User: A lone phenylalanine sits on a strand at the binding site of this target, a DUF6950 domain-containing protein from Salipiger marinus. What suits the surface around it?

The target sequence is: MSPAEVLRVADVIFSAPPPRGWLDCALAVDQVLRALTGRSALGDLAGAYATPAQARRLIRRGGGAVLFRAGVMRAGMVPCGPVPGAVGFTPEGRWGFAVAICAGPGVWLVPVHRGFAVRPDMDSCWRFAEWA

The starting 87-residue minibinder is: DDIFDQLFRLLQKLMPLFGKSGEEEVVFENPDEPFDEDSLKEAMKMFKKFLRKFKKNRGNDEFTEDDKKLMKAAMKFFMFLLRFMEQ

Computed backbone of the complex, before any changes:
Amino acid sequence: MSPAEVLRVADVIFSAPPPRGWLDCALAVDQVLRALTGRSALGDLAGAYATPAQARRLIRRGGGAVLFRAGVMRAGMVPCGPVPGAVGFTPEGRWGFAVAICAGPGVWLVPVHRGFAVRPDMDSCWRFAEWA
Amino acid sequence: DDIFDQLFRLLQKLMPLFGKSGEEEVVFENPDEPFDEDSLKEAMKMFKKFLRKFKKNRGNDEFTEDDKKLMKAAMKFFMFLLRFMEQ
């Protein structure tokens, strides 16, 4: 998997209208992960809320980090360094947390309403083990 | 391809400068807007201006607010080129 493949898929998915009518960054990143790998890891986190208000409450309670970790572990992902196709979580960002997909070392793509933001790092980094 | 790889490596060199701030990020908005020829030429000039400043500063100096604006414009152009090359 290459940086170009990640950026191509992320550009298409993050630029599309949000399927819930509002931006859900966990759902958006999981869609990119599925397109790149055929596997899902973030459905539990995205399924923990149905509205922006519910998502904000989950963030304030710290439950986002717990559900992210549970989801990636349940999916069989392993901790890793930043490589193309890895996913990450951080309890900071413009909404108090961010979920992102890695295009390569130092380049994390975070979905926003009309595209994506680029970050240098995330608090955690996980990938599917068959890419070791 | 070679052009993409060169641009991606440049992006990787730029990102640690934002990492010192911890919360700063570059937002790419709305790919649906057309990018006319004059806007592309201006973005190319801004991108070249940014590259010269980055080389001169060796990437270690703190960026001013004007430098941040220039960097955002350069990254918007960079991502437009990536998208154009895919079409």

Advisor: All structures and binding effects here are predictions, with no binder made or assayed. That phenylalanine is target Phe116. Binder Val26, Phe28 and Asn30 form backbone hydrogen bonds with target Val118, Phe116 and Arg114, respectively. The binder's first and third helices meet the target helix bearing Leu7 and Asp11. Each mutant is compared with the incumbent, the best design so far.

User: Binder Met15, in the first helix, rests against target Gly106, Val118, Arg119 and Pro120. What does M15L do?

Advisor: It is predicted to impair binding. Leucine touches target Val107 and Val118 but loses the other partners, probably because it lacks methionine's reach.

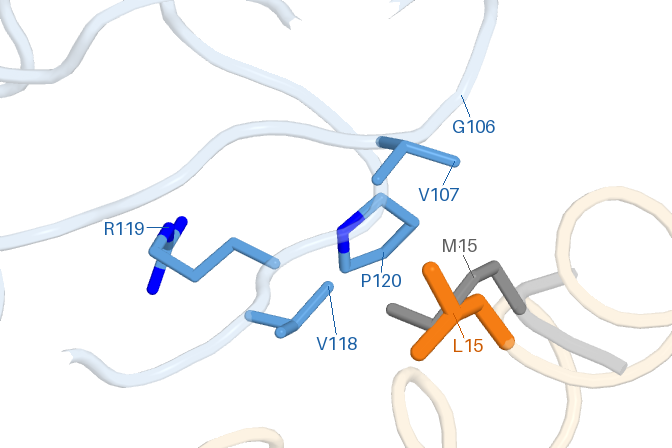
M15L is shown with the old side chain gray, the new one orange, and target Gly106, Val107, Val118, Arg119 and Pro120 blue. These views use one predicted model apiece and draw its polar contacts as dashes; the discussion ignores those that don't recur across predictions.

User: And F18W, further along that helix, where phenylalanine has no lasting target contact?

Advisor: Predicted binding is about the same, so phenylalanine stays. The larger ring finds no steady partner either.

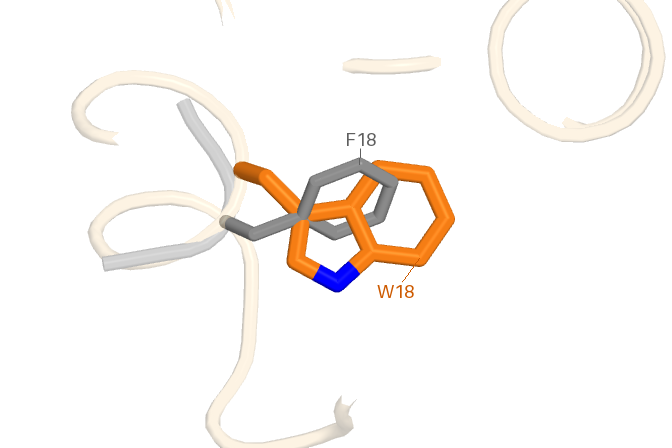
F18W is shown, with no target residue near enough to draw.

User: Binder Phe4 lies against target Pro3, Ala4 and Leu7. What about F4V?

Advisor: This substitution is predicted to impair binding. Valine loses target Pro3, and new salt bridges elsewhere apparently fail to make up for the smaller nonpolar surface.

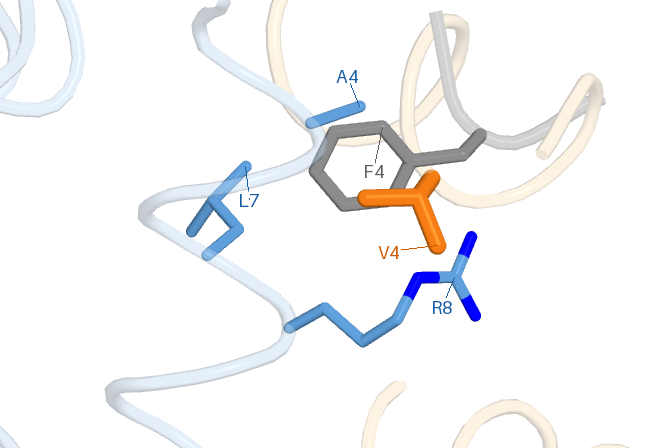
F4V is shown by target Ala4, Leu7 and Arg8, with the old binder laid onto the new pose.

User: P16A replaces a first-helix proline with no steady target contact. How does it fare?

Advisor: It is predicted to improve binding and is carried forward. Alanine also stays off the target, while binder Arg83 gains contact with target Phe116. Alanine restores a backbone NH, so a more regular helix is a plausible reason.

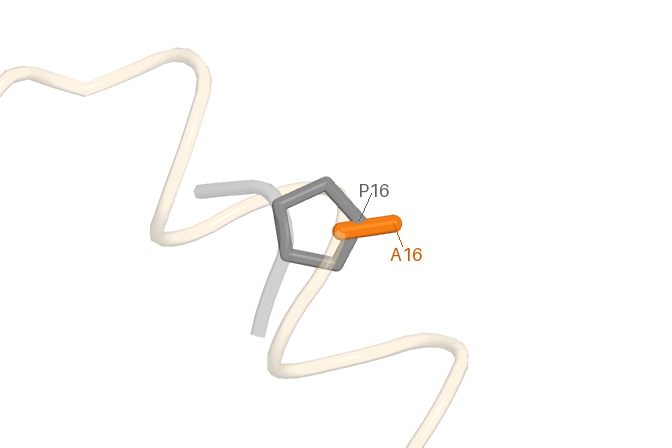
P16A is shown, with no target residue within drawing range.

User: Binder Glu24, in a loop, sits near the like charge of target Glu92. What happens with E24K?

Advisor: Predicted binding hardly changes, and the incumbent stands. Lysine forms a salt bridge with target Glu92, but competition from water may leave that pair worth little.

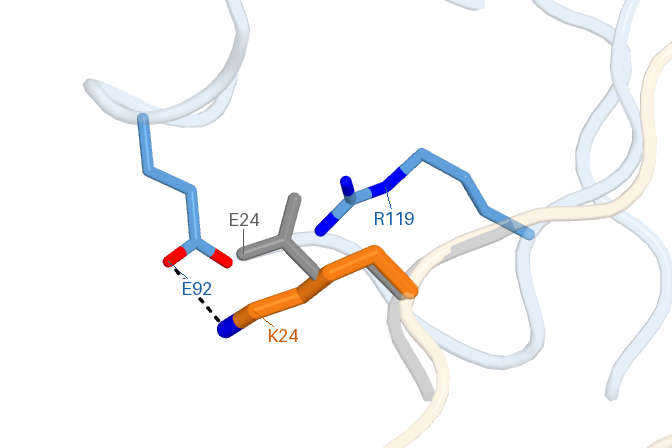
E24K is shown with target Glu92 and Arg119.

User: In the third helix, binder Glu86 touches target Ala4 and forms a salt bridge with Arg8. What does E86A do?

Advisor: The mutant is predicted to improve binding and becomes the incumbent. Alanine keeps only the contact with target Ala4, so the contacts do not explain the gain.

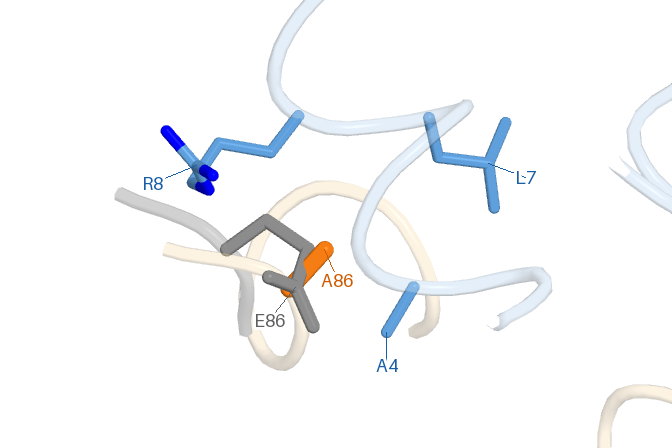
E86A is shown with target Ala4, Leu7 and Arg8.

User: Binder Gln12 hydrogen-bonds from the first helix to the backbone of target Pro105. What about Q12F?

Advisor: That is predicted to impair binding. The ring meets target Pro3, Leu7, Ala103 and Val107, but the hydrogen bond disappears and binder Phe4 loses its contacts. The new packing seems to displace existing interactions.

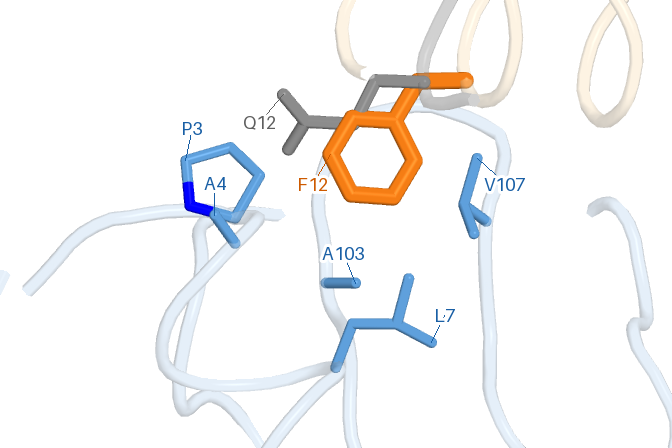
Q12F is shown by target Pro3, Leu7, Ala103 and Val107, with the old binder laid onto the new pose.

User: Suppose F18M, E24K and M79R come together. Binder Phe18 has no steady partner, Glu24 pairs with target Arg119 near Glu92, and binder Met79, in the third helix, touches target Leu7 and Phe116.

Advisor: Together they are predicted to improve binding, and all three are kept. Binder Met18 reaches target Pro120, while binder Lys24 and Arg79 form salt bridges with target Glu92 and Asp11, respectively. Binder Met75 takes over the packing against target Leu7 and Phe116. E24K alone makes little difference, but the credit within this combination cannot be assigned.

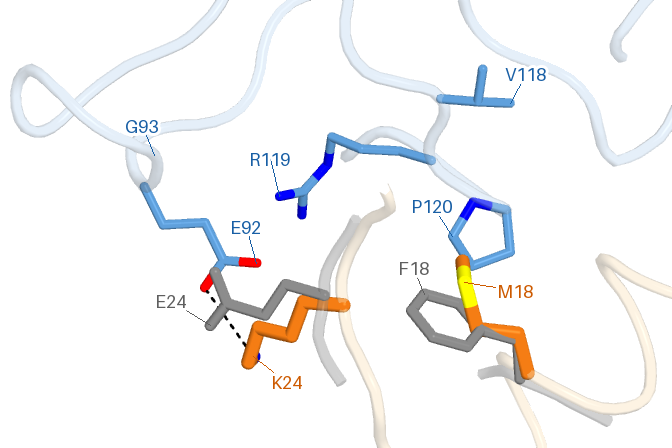
E24K and F18M are shown with target Glu92, Val118, Arg119 and Pro120.

User: Binder Asn30, in a loop, pairs its backbone with that of target Arg114. How does N30W fare?

Advisor: It is predicted to impair binding severely. Tryptophan keeps that bond, leans on target Arg114 and hydrogen-bonds to Ser15, but binder Met75 and Phe78 lose target Leu7. Accommodating the bulky ring may shift the third helix.

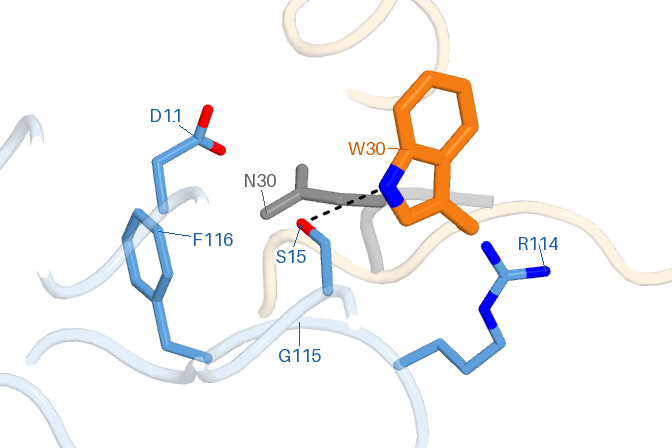
N30W is shown with target Asp11, Ser15, Arg114 and Phe116.

User: Next door, binder Pro31 only grazes target Arg114. And P31V?

Advisor: Predicted binding is essentially unchanged, so proline stays. Valine makes the same glancing contact, suggesting a peripheral position.

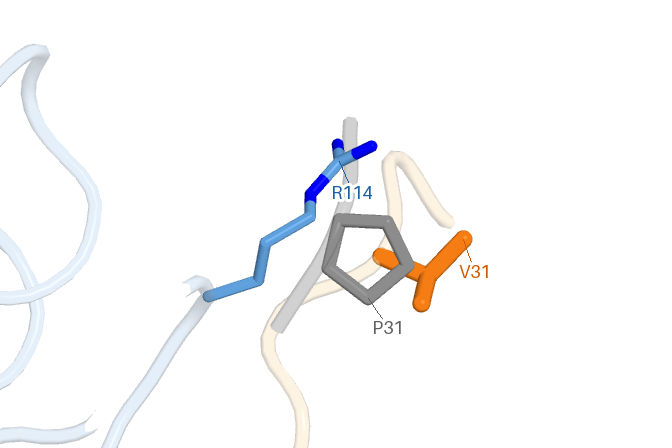
P31V is shown with target Arg114.

User: What about F8I, E29P and N30P together? Binder Phe8 nestles among target Pro3, Leu7, Ala103, Gly104 and Val107. Binder Glu29 skims target Val112 through Gly115, and binder Asn30 has its backbone bond.

Advisor: The combination is predicted to impair binding greatly. Isoleucine keeps only target Pro3 and Leu7, binder Pro29 has no steady contact, and binder Pro30, lacking an NH, loses the bond to target Arg114. Lost packing and disturbed strand pairing could both contribute.

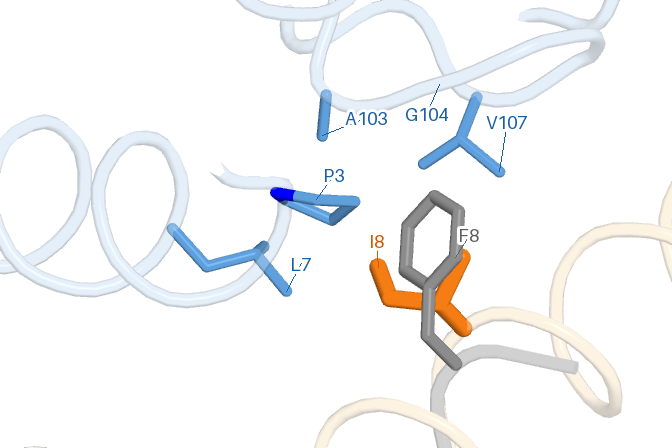
F8I is shown with target Pro3, Leu7, Ala103, Gly104 and Val107.

User: Binder Arg79 forms a salt bridge with target Asp11. What does R79N do alone?

Advisor: It is predicted to impair binding sharply. Asparagine loses the bridge and merely brushes target Phe116, while binder Met18 and Met75 lose their packing. The position probably needs arginine's length and charge to engage target Asp11.

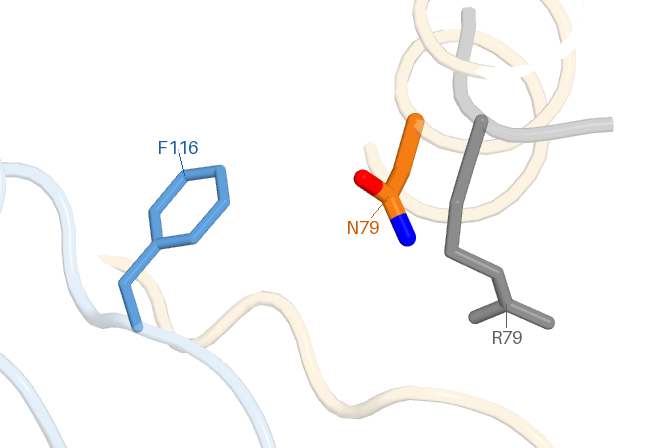
R79N is shown by target Phe116, with the old binder laid onto the new pose.

User: Consider V27Y, D32E and R79H. Binder Val27, on the strand, lightly touches target Val112, Phe116 and Ala117. Binder Asp32, in a loop, pairs with target Arg114, and binder Arg79 with target Asp11.

Advisor: This mutant is predicted to impair binding heavily. Tyrosine lies against target Arg94, Val112 and Ala117, and glutamate has no steady partner. Histidine touches target Phe116 and hydrogen-bonds to Asp11. The lost salt bridges may outweigh the added packing, though no substitution is isolated.

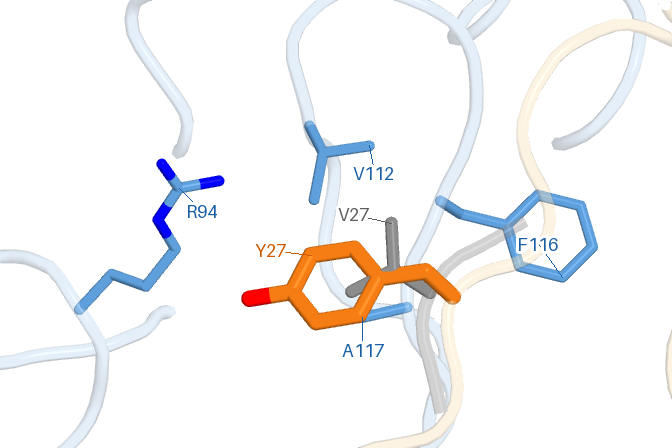
V27Y is shown with target Arg94, Val112, Phe116 and Ala117.

User: Binder Met15 now contacts target Val118, Arg119 and Pro120. What about M15Y?

Advisor: Tyrosine is predicted to impair binding greatly. It touches target Gly106 and Pro120 but loses Val118 and Arg119. Together with M15L, this suggests that a slender, flexible chain fits better than a branch or a ring.

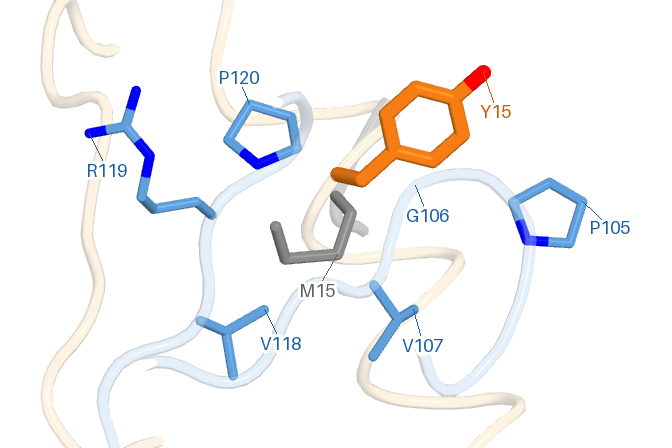
M15Y is shown with target Gly106, Val118, Arg119 and Pro120.

User: How do F8M, E25W and L82Q fare? Binder Phe8 occupies its nonpolar patch, and loop residue Glu25 touches target Ala117 and pairs with Arg119. Binder Leu82 rests on target Leu7 and Arg8.

Advisor: They are predicted to impair binding by a wide margin. Methionine keeps the ring's partners, tryptophan trades the salt bridge for packing on target Val110, Ala117 and Arg119, and glutamine only grazes target Asp11. Losing the bridge or the third helix's packing may matter, but the effects cannot be separated.

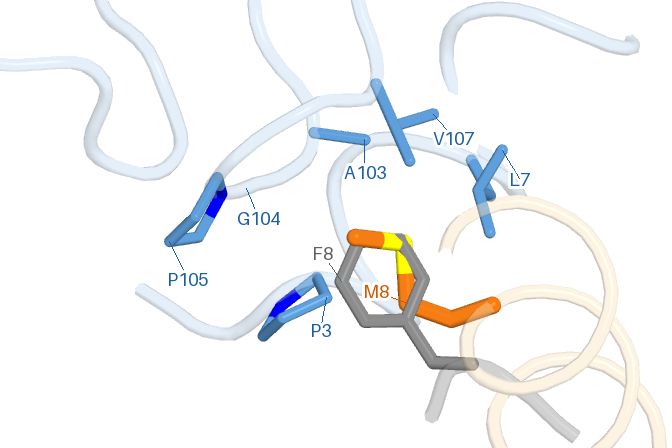
F8M is shown with target Pro3, Leu7, Ala103, Gly104 and Val107.

User: Binder Met46, in the second helix, makes no consistent target contact. What does M46D do?

Advisor: It is predicted to improve binding and joins the incumbent. Aspartate also stays off the target, but binder Asn30 gains packing on target Ser15 and Arg114, and binder Arg83 gains a hydrogen bond to the backbone of target Asp11. The effect appears indirect, and its route is unclear.

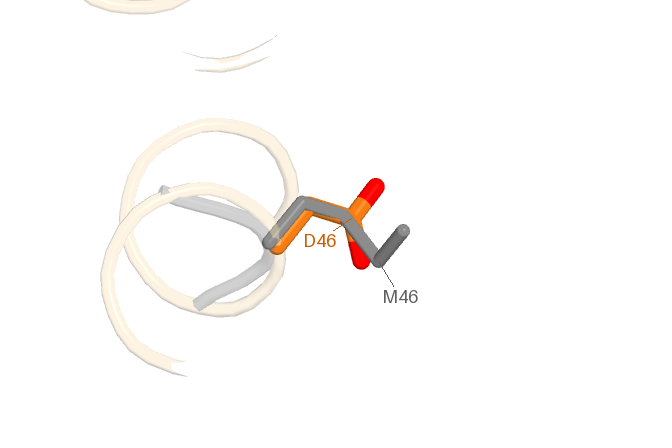
M46D is shown, with no target residue close enough to draw.

User: And G19R, R79Y and R83N? Binder Gly19 brushes target Pro120. Binder Arg79 and Arg83 both bond to target Asp11 and Ser15, and touch target Phe116 and Val12, respectively.

Advisor: The set is predicted to impair binding severely. The new arginine engages target Pro120 and Asp121, but tyrosine keeps only target Phe116 and asparagine has no steady contact. Dismantling the network around target Asp11 is a likely cause, though individual shares are unknown.

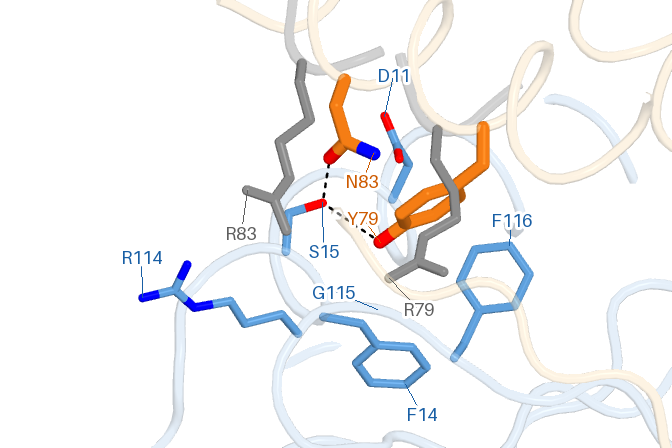
R79Y and R83N are shown by target Asp11, Ser15 and Phe116, with the old binder laid onto the new pose.

User: Binder Gln12 still bonds to the backbone of target Pro105. What happens with Q12R?

Advisor: Arginine is predicted to impair binding strongly. It lies against target Val107 without that bond, and binder Met18 and Met75 lose their packing. Both replacements at this position drop the hydrogen bond, suggesting that it helps seat the first helix.

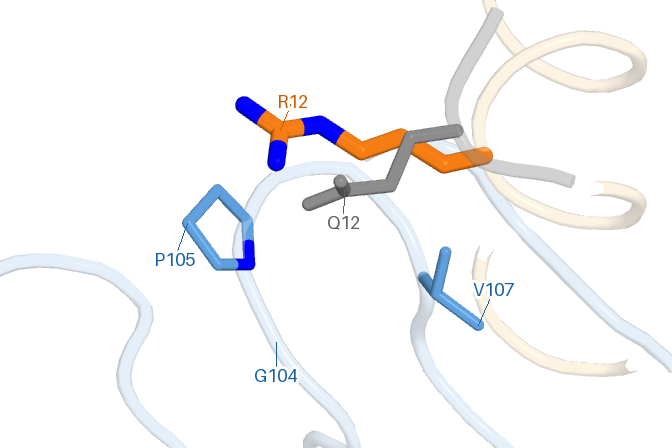
Q12R is shown with target Gly104, Pro105 and Val107.

User: What about F4V, R52K and R83G? Binder Phe4 now touches only target Ala4. Binder Arg52, in the second helix, has no steady partner, and binder Arg83 engages target Asp11, Val12 and Ser15.

Advisor: These substitutions are predicted to impair binding greatly. Valine touches target Ala4, Leu7 and Arg8, lysine stays off the target, and glycine scarcely reaches target Asp11. Glycine removes a salt bridge and may loosen the helix, but F4V is also unfavorable alone in the starting design, so the blame may be shared.

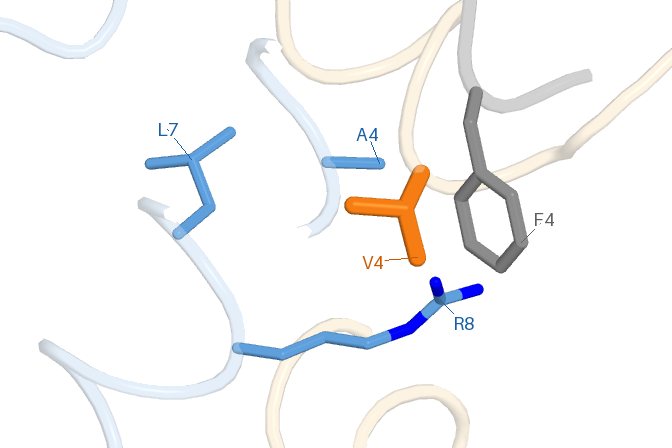
F4V is shown with target Ala4, Leu7 and Arg8.

User: Which design comes out best overall?

Advisor: The incumbent carrying P16A, F18M, E24K, M46D, M79R and E86A. Together these are predicted to improve binding greatly over the start, and the interface is modelled with confidence.

Its sequence is: DDIFDQLFRLLQKLMALMGKSGEKEVVFENPDEPFDEDSLKEAMKDFKKFLRKFKKNRGNDEFTEDDKKLMKAAMKFFRFLLRFMAQ

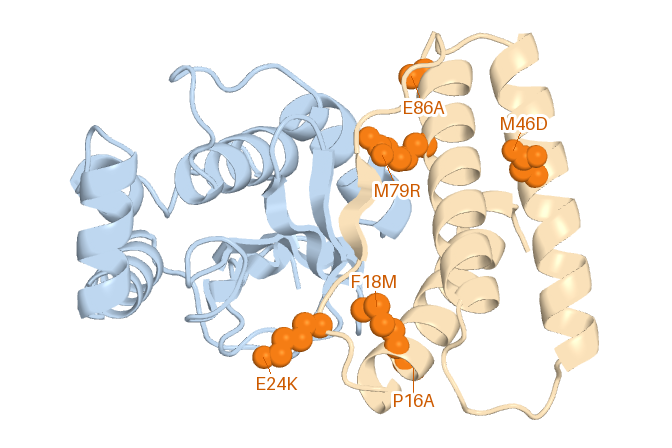
The final complex is shown with the target pale blue, the binder pale orange, and side chains that differ from the start as orange spheres.

User: What does this target want from a binder?

Advisor: The predictions favor backbone pairing from binder Val26, Phe28 and Asn30 along target Val118, Phe116 and Arg114. On the binder's first helix, they favor a large nonpolar side chain like Phe8 beside target Val107, binder Gln12 bonding to target Pro105, and the binder's flexible Met15 spanning target Val118 to Pro120. On the third helix, they favor long, positive Arg79 and Arg83 at target Asp11 and Ser15, with nonpolar binder Met75, Phe78 and Leu82 covering target Leu7. Binder Ala16, Asp46 and Ala86 are also preferred, for less certain reasons.

The predictions disfavor shortening the arginines that face target Asp11, placing leucine or tyrosine at binder position 15, putting tryptophan at binder position 30, and trading the hydrogen bond of binder Gln12 for extra packing.